# Side-chain chemistry of a nanobody designed against a PTS IIB subunit

The site studied on the Lactobacillus PTS sugar transporter subunit IIB posed a mixed chemical problem: nonpolar side chains lay beside acidic ones. Covering nonpolar surface is generally favorable, whereas removing water from a carboxylate is costly unless a polar partner takes its place. All structures and binding outcomes described here were computed, not measured.

Target sequence: MAKVPSVFFICGNGLGSSLACQMEADDAFKEAGIDVNSNHDSISAAPSLNADVIVSASNFKSQFDNTQIDPHTQIVYLDNIVDKEEIKKKVLPIVKQIARK

Starting nanobody, numbered sequentially along its chain: QVQLVESGGGLVQAGGSLRLSCAASGFTSELIVMHWYRQAPGKEREWVAAIIWLFGETHYADSVKGRFTISRDNAKNTVYLQMNSLKPEDTAVYYCNVLYLDSSGITLRYWGQGTQVTVSS

Co-folded model of the target and the binder:
């Protein structure tokens, strides 16, 4: 049975960088034909999220290390948050595996 | 009508500089991300640089970091690519690309027609 993965994009201060990353990722998900429940938020919201995956930027890793995240949530770090090819390489395999559950 | 117009391409010697422009018009709401891509003959199109419109955050491919700078003029909805220390490997058609959220919440991507950059040895 297929599951629709829940993915949150936390790549900056909310609306700007995280939205841009989400929109590039949504284009990649559409291209791959996979349904994803995608959202974006700020890092301050991360402890309260019920997400399968959090996608963030590499330079935010230390902030996530200081934040209490559900241990079952997978966190994916991108070096370039608007590079669709990096998103496809790092994020698609994870969301496809979750969708197979 | 949404239009993207690139300019500033040309022939330059290795080590030289060029500045590309991409003017965007016809949008009814704010741009989200403007990109530069490039495509060399016989190769796939590759991402070069991006500027996220809100707050002006910039991102670069590893191959151009330290040599290329993306910037913007908000009043003109224009993005620039300053290309310094050019190498023959930078020879390509450079395309402007914009990611835009329309008033109905639909994500749209627009491409310009491209401008040729040729770097001679």
């Amino acid at each position: 049975m297929a599951k629709v993965p829940s993915v949150f994009f936390i790549c900056g201060n909310g609306l700007g960088s995280s939205l841009a990353c989400q929109m590039e990722a949504d284009d990649a998900f559409k291209e791959a034909g996979i349904d994803v429940n995608s959202n974006h938020d700020s890092i301050s919201a991360a402890p309260s999220l019920n997400a399968d995956v959090i996608v963030s930027a590499s330079n935010f890793k230390s902030q996530f290390d200081n934040t209490q995240i559900d241990p079952h949530t997978q966190i994916v770090y991108l070096d370039n948050i608007v590079d669709k090819e990096e998103i496809k390489k790092k994020v698609l395999p994870i969301v496809k595996q979750i969708a197979r559950k | 009508q949404v239009q993207l117009v690139e300019s500033g391409g040309g022939l330059v010697q290795a080590g030289g500089s060029l500045r590309l422009s991409c003017a965007a018009s016809g949008f009814t709401s704010e741009l989200i991300v403007m990109h530069w891509y490039r495509q060399a003959p016989g190769k796939e199109r590759e991402w070069v640089a991006a500027i996220i419109w809100l707050f002006g955050e910039t991102h670069y491919a590893d191959s151009v970091k330290g040599r290329f700078t993306i910037s913007r003029d908000n009043a003109k909805n224009t993005v620039y690519l300053q290309m310094n220390s050019l190498k023959p490997e930078d020879t390509a058609v450079y395309y402007c690309n914009v990611l835009y959220l329309d008033s109905s919440g639909i994500t749209l991507r627009y491409w310009g027609q491209g401008t040729q950059v040729t770097v001679s040895s």

In the starting model, binder Ile32, Val33 and Ile52 surrounded target Ala20, while binder Leu99, Leu101 and Thr107 gathered around target Met23. Binder His35 hydrogen-bonded to target Glu24, and binder Arg109 formed salt bridges with target Glu24 and Asp27. Binder Trp47 and His59 rested against the target loop from Asn80 to Asp83. Each round edited the best binder so far, termed the baseline.

## 1. Leu54→Val, Leu99→Val, Leu101→Ile and Arg109→Asn

Against the baseline, these edits were predicted to leave the nanobody a far poorer binder. The leucines had covered target Leu15, Gly16, Met23 and Glu24, and the arginine had paired with target Glu24 and Asp27. No reliable pose emerged, so lost charge and altered packing were only plausible causes. The edits were discarded.

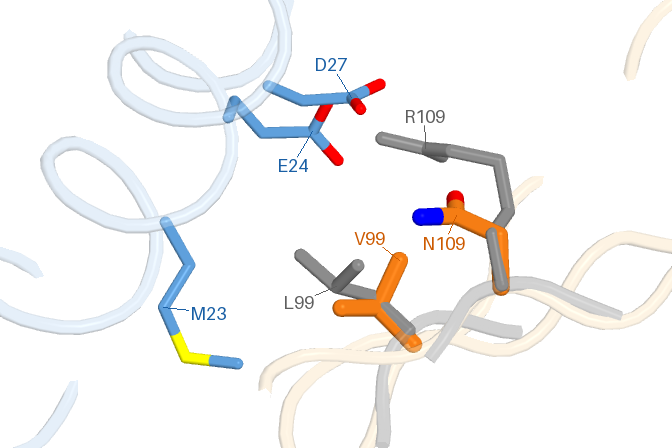
Arg109→Asn and Leu99→Val overlaid on the earlier pose, with old side chains gray, new ones orange, and target Met23, Glu24 and Asp27 blue. Only one of the repeated predictions is pictured each time, with dashes for its possible hydrogen bonds; some don't hold up in repeat predictions, and the text doesn't count them.

## 2. Tyr100→Thr and Arg109→Gly

This pair was expected to weaken binding greatly and was dropped. Binder Tyr100 had only grazed target Met23, whereas glycine at 109 could not replace the arginine's salt bridges. That loss seemed the likelier cause, although the edits were not separated and the variant could not be placed with confidence.

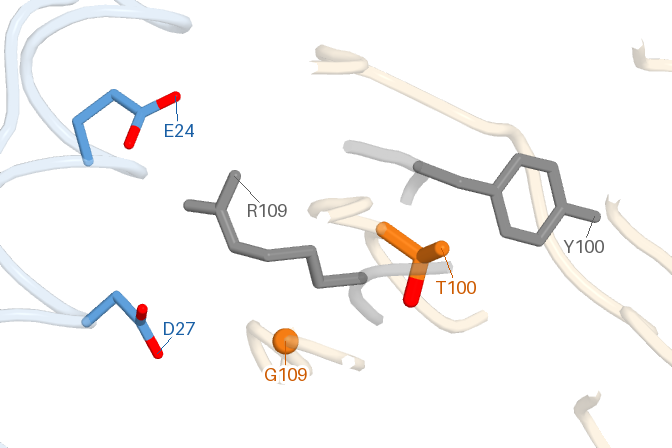
Arg109→Gly and Tyr100→Thr, shown with target Glu24 and Asp27.

## 3. Leu99→Ile and Leu101→Phe

With these edits, predicted affinity fell far below the baseline, which was retained. Both leucines had lain against target Met23, and the variant's position was uncertain. Because the replacements were also nonpolar, the result suggested that shape mattered: isoleucine branches nearer the backbone, and phenylalanine carries a bulky, rigid ring.

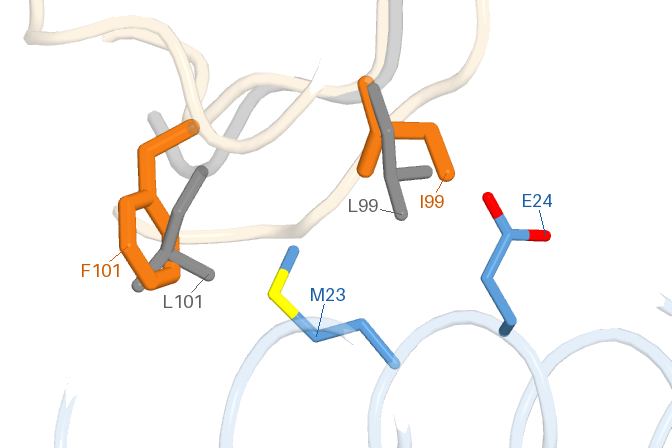
Leu99→Ile and Leu101→Phe superimposed on the earlier pose, beside target Met23 and Glu24.

## 4. Glu57→Ser, Leu99→Gly, Leu101→Ala and Arg109→Pro

This combination was predicted to make a much poorer binder than the baseline and was rejected. Binder Glu57 had hydrogen-bonded to target Ser17, while the other residues had engaged target Met23, Glu24 and Asp27. No dependable complex was obtained. The shorter side chains probably gave up contacts, and proline may also have distorted CDR3.

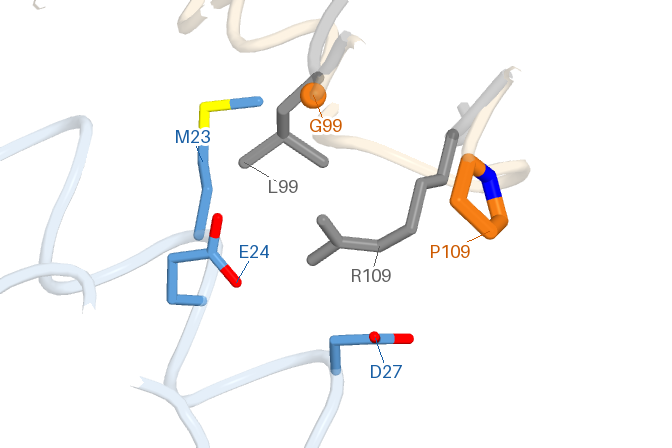
Arg109→Pro and Leu99→Gly laid onto the earlier pose, with target Met23, Glu24 and Asp27.

## 5. Leu99→Asp

Leu99→Asp alone was expected to weaken binding and was not kept. The leucine had rested against target Met23 and Glu24. Although the new arrangement was unresolved, aspartate presumably offered the methionine less nonpolar surface while bringing a negative charge toward an already acidic helix.

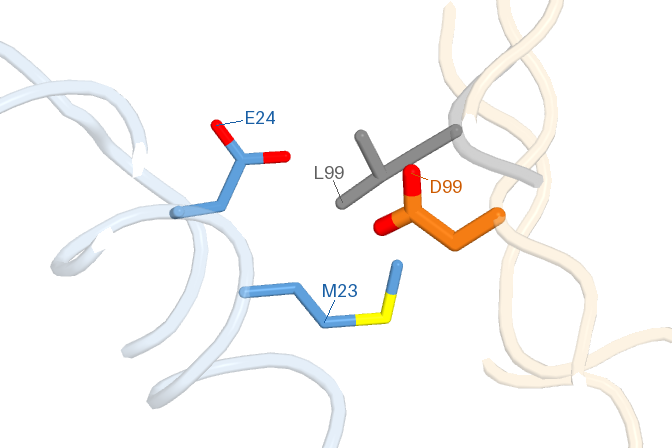
Leu99→Asp beside target Met23 and Glu24.

## 6. Leu99→Lys and Thr107→Ile

For this variant, computed affinity roughly matched the baseline, which stayed in place. Lysine preserved the leucine's packing and added salt bridges to target Glu24 and Asp27, while isoleucine still touched target Met23. Despite small packing gains elsewhere, binder Arg109 lost its bridge to target Glu24, and binder Leu101 left target Met23. Lysine's long hydrocarbon stem and charged tip apparently suited the mixed surface, but gains and losses may have canceled.

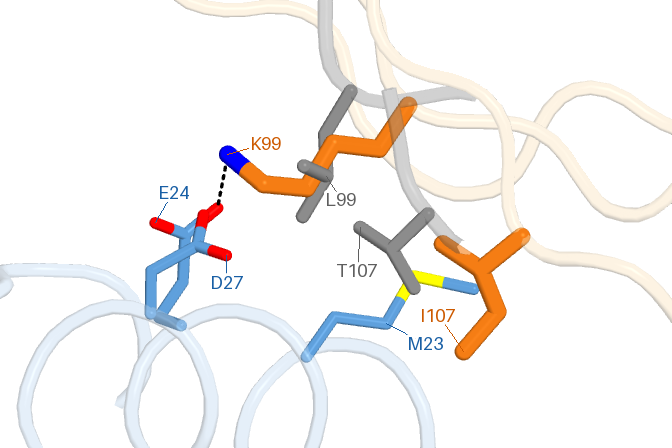
Leu99→Lys and Thr107→Ile with target Met23, Glu24 and Asp27.

## 7. Ile52→Tyr and Leu101→Val

Relative to the baseline, these edits were predicted to yield a far poorer binder and were set aside. Binder Ile52 had nestled among target Ser17, Ala20, Ile81 and Val82, and binder Leu101 had reached target Met23. Tyrosine may have crowded the first site, or valine fallen short of the second, but no trustworthy pose was available to distinguish these explanations.

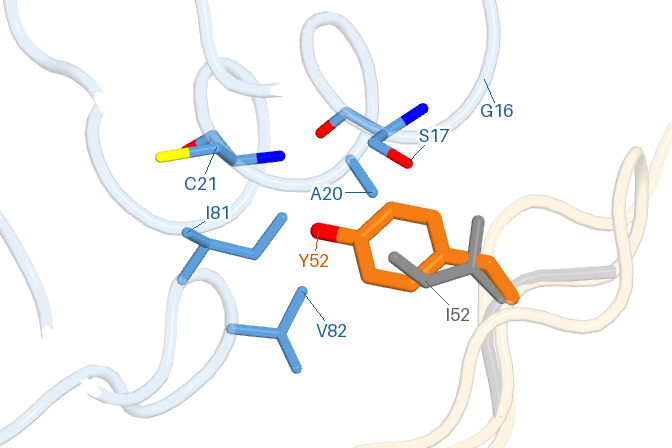
Ile52→Tyr overlaid on the earlier pose, among target Gly16, Ser17, Ala20, Cys21, Ile81 and Val82.

## 8. Phe55→Asn and Thr107→Met

Together, these edits were expected to improve binding, and the variant became the baseline. Binder Phe55 had made no persistent contact, whereas asparagine hydrogen-bonded to target Ser17. Methionine kept the threonine's contact with target Met23 and extended to Asp26 and Asp27, although binder Ile52 lost touch with target Ile81. The new hydrogen bond, the longer reach, or both could have been responsible.

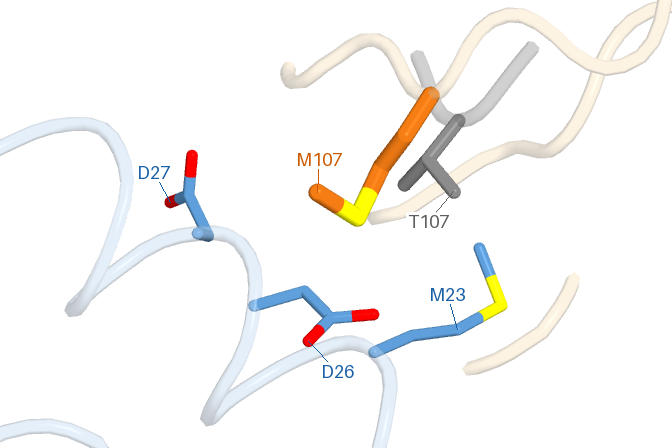
Thr107→Met with target Met23, Asp26 and Asp27.

## 9. Met107→Gln

With Met107→Gln, predicted affinity rose above the new baseline, and the edit was carried forward. Glutamine gave up the methionine's packing against target Asp26 and Asp27, but stayed against target Met23 and hydrogen-bonded to its backbone. Binder Ile52 also regained target Ile81, and binder His59 met target Asn80. An amide of similar length probably suited this polar edge better than a thioether did.

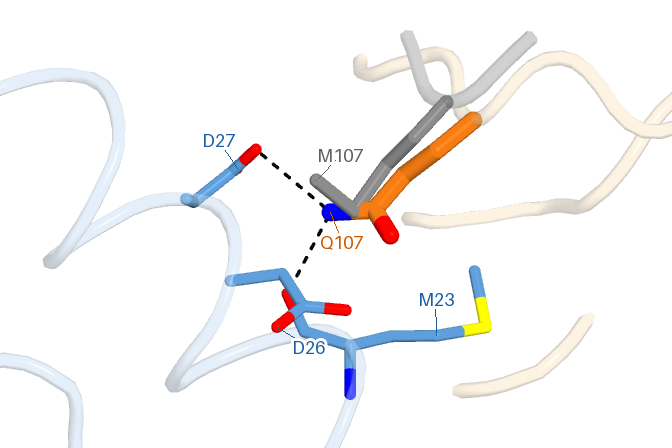
Met107→Gln with target Met23, Asp26 and Asp27.

## 10. Ile52→Tyr

On its own, Ile52→Tyr was predicted to leave the nanobody a far poorer binder than the baseline and was discarded. The isoleucine had fitted between the target's helix and its Ile81–Val82 loop, and the variant had no well-defined placement. Tyrosine was thus sufficient for a large loss without the companion edit of round 7, most likely because its ring was too big for the space.

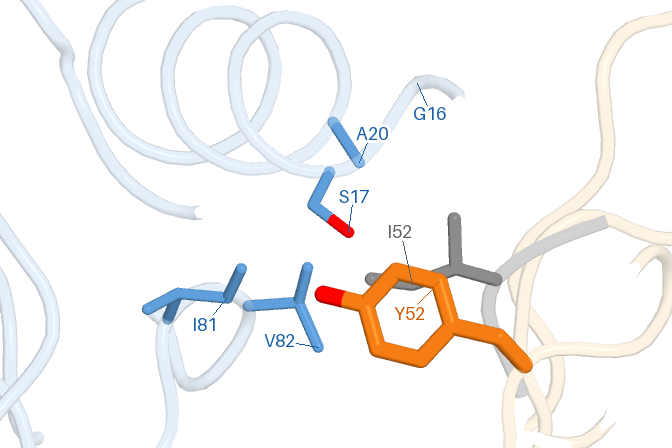
Ile52→Tyr among target Gly16, Ser17, Ala20, Ile81 and Val82.

## 11. Trp53→Thr, Ser104→Gly, Ile106→Val and Leu108→Gln

This set was expected to improve binding, and all four edits entered the baseline. None of these positions touched the target consistently before or after, so the contacts did not explain the gain. An effect on the conformation of CDR2 or CDR3 was possible, but no single edit could be credited.

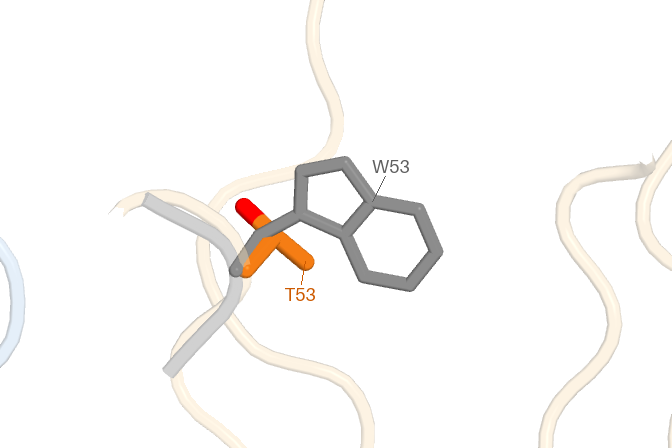
Trp53→Thr, with no target residue near enough to be drawn.

## 12. Leu31→Pro

For Leu31→Pro, modeled affinity was about level with the baseline, and the edit was not adopted. Neither residue engaged the target steadily from this CDR1 position. Binder Ile52 lost its contact with target Ser17, at no evident cost.

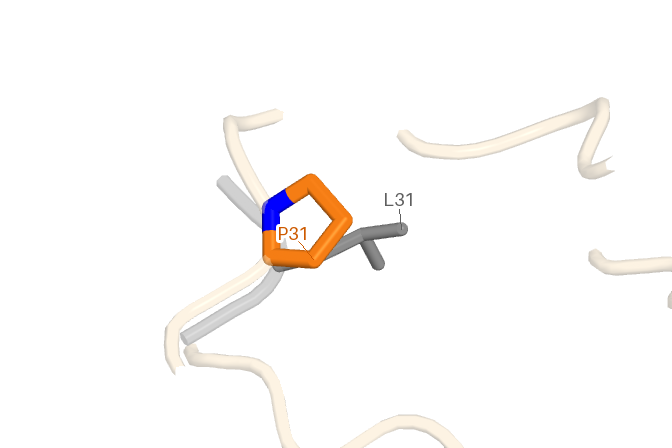
Leu31→Pro, with no target residue within drawing range.

## 13. Leu54→Phe, Asn55→Gly, Leu99→Phe and Arg109→Gly

Against the baseline, this variant was predicted to be a much poorer binder and was rejected. The glycines removed side chains that had bonded to target Ser17, Glu24 and Asp27, while aromatic rings replaced leucines lying against target Gly16, Met23 and Glu24. Without a credible pose, lost polar contacts and added bulk both remained possible causes.

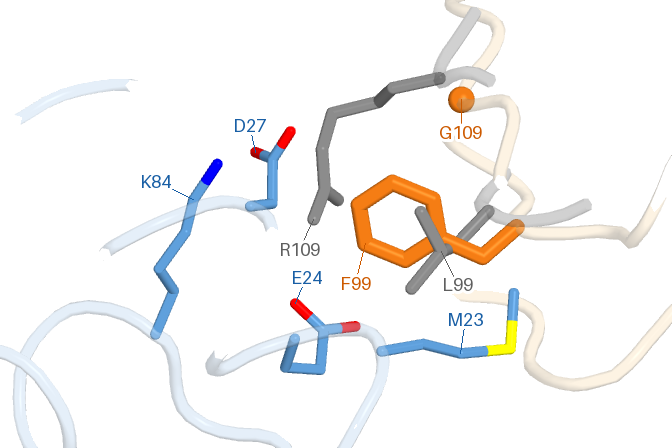
Leu99→Phe and Arg109→Gly with target Met23, Glu24, Asp27 and Lys84.

## 14. Leu31→Pro and Ser103→Arg

These edits were expected to leave binding essentially as it was, and neither was kept. Both positions lacked lasting target contacts before and after. The added positive charge apparently found no partner, despite the acidity of the site.

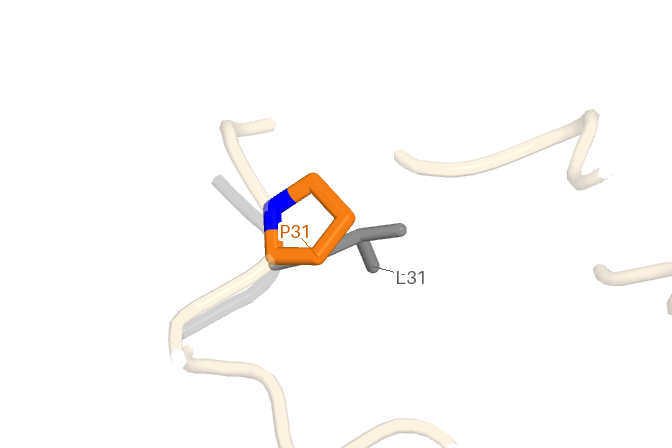
Leu31→Pro, with no target residue close enough to appear.

## 15. Ile32→Met, Leu54→Val, Leu99→Gln and Arg109→Ala

With these edits, computed affinity dropped far below the baseline, which again stood. Binder Ile32 had touched target Ala20 and Met23, and the leucines had met target Gly16, Met23 and Glu24. The variant's binding geometry was uncertain. Losing the arginine's salt bridges probably contributed, but could not be separated from the changes in packing.

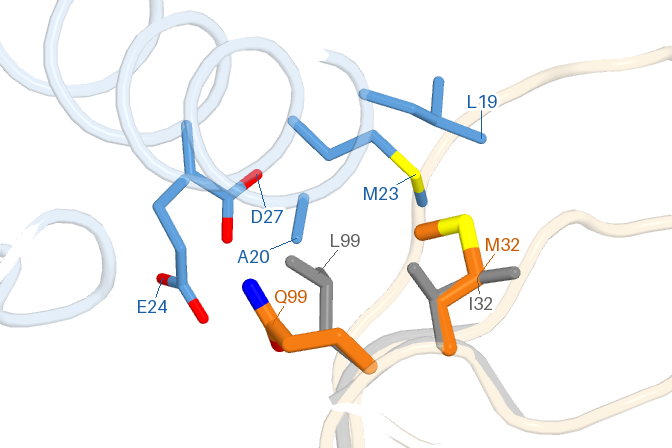
Leu99→Gln and Ile32→Met superimposed on the earlier pose, with target Leu19, Ala20, Met23, Glu24 and Asp27.

## 16. Ser29→Gly

Ser29→Gly was predicted to leave the nanobody about as good a binder as the baseline and was not retained. Neither residue held a stable contact with the target, so removing the hydroxyl presumably cost the interface little.

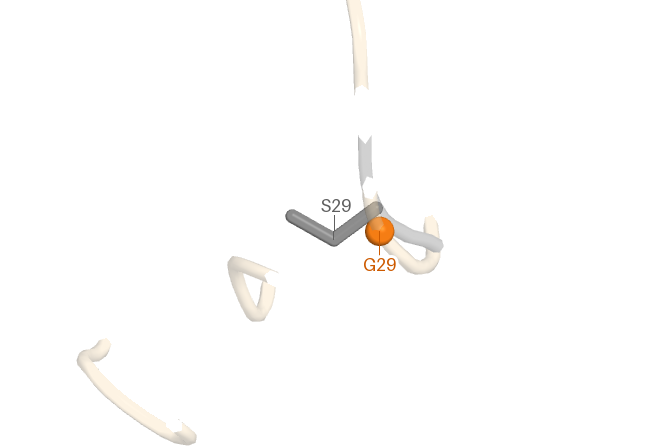
Ser29→Gly, with no target residue near enough to show.

## 17. Ser103→Arg

Ser103→Arg alone was expected to leave binding about the same, and the baseline was kept. Like the serine, the arginine formed no sustained contact with the target. As in round 14, extra positive charge seemed to offer little without an acidic partner.

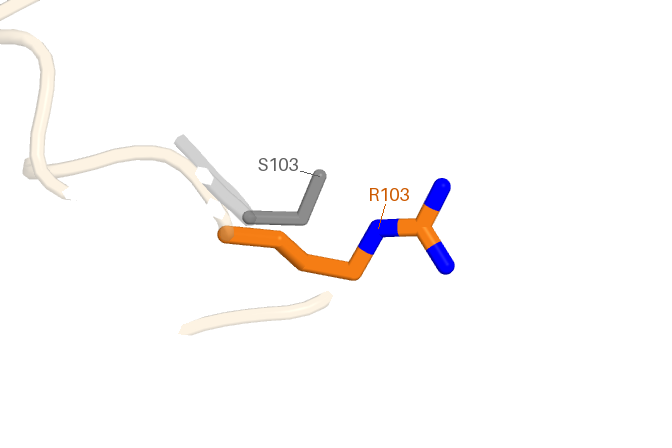
Ser103→Arg, with no target residue close enough to be drawn.

## The resulting design and the preferences of the site

The best design was that of round 11, which was predicted to bind far better than the starting nanobody and had a confidently modeled interface. It carried Trp53→Thr, Phe55→Asn, Ser104→Gly, Ile106→Val, Thr107→Gln (by way of methionine) and Leu108→Gln.

Final sequence: QVQLVESGGGLVQAGGSLRLSCAASGFTSELIVMHWYRQAPGKEREWVAAIITLNGETHYADSVKGRFTISRDNAKNTVYLQMNSLKPEDTAVYYCNVLYLDSGGVQQRYWGQGTQVTVSS

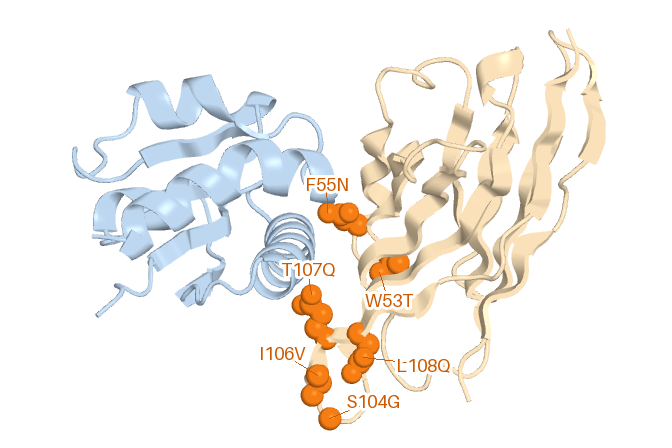
The whole final complex, with the target pale blue, the binder pale orange, and side chains that differ from the start as orange spheres.

The predictions favored a closely fitted aliphatic center. Binder Ile32, Val33 and Ile52 covered target Ala20, the latter two also reaching target Val82, while binder Leu99 and Leu101 covered target Met23. Binder Leu54 lay over target Gly16, and binder Trp47 and His59 lined the target's Asn80–Asp83 loop.

Around this center, they favored polar side chains with specific partners. In the final model, binder Asn55 and Glu57 hydrogen-bonded to target Ser17, binder His35 to target Glu24, and binder His59 to target Asn80. Binder Gln107, the only residue whose benefit was isolated, bonded to the target's Met23 backbone and to Asp27. Binder Arg109 bridged target Glu24 and Asp27, and every variant lacking it fared far worse, although each carried other edits too.

The predictions argued against tyrosine at binder position 52 and aspartate at 99 and, less directly, against reshaping Leu99 and Leu101 together or removing the charge at 109. Lysine at 99 was tolerated alongside isoleucine at 107, and the edits at 29, 31 and 103 made little difference. Overall, they favored keeping medium-sized aliphatic residues over the target's nonpolar patch, with an amide at 107 and a positive charge at 109 facing its acidic edge.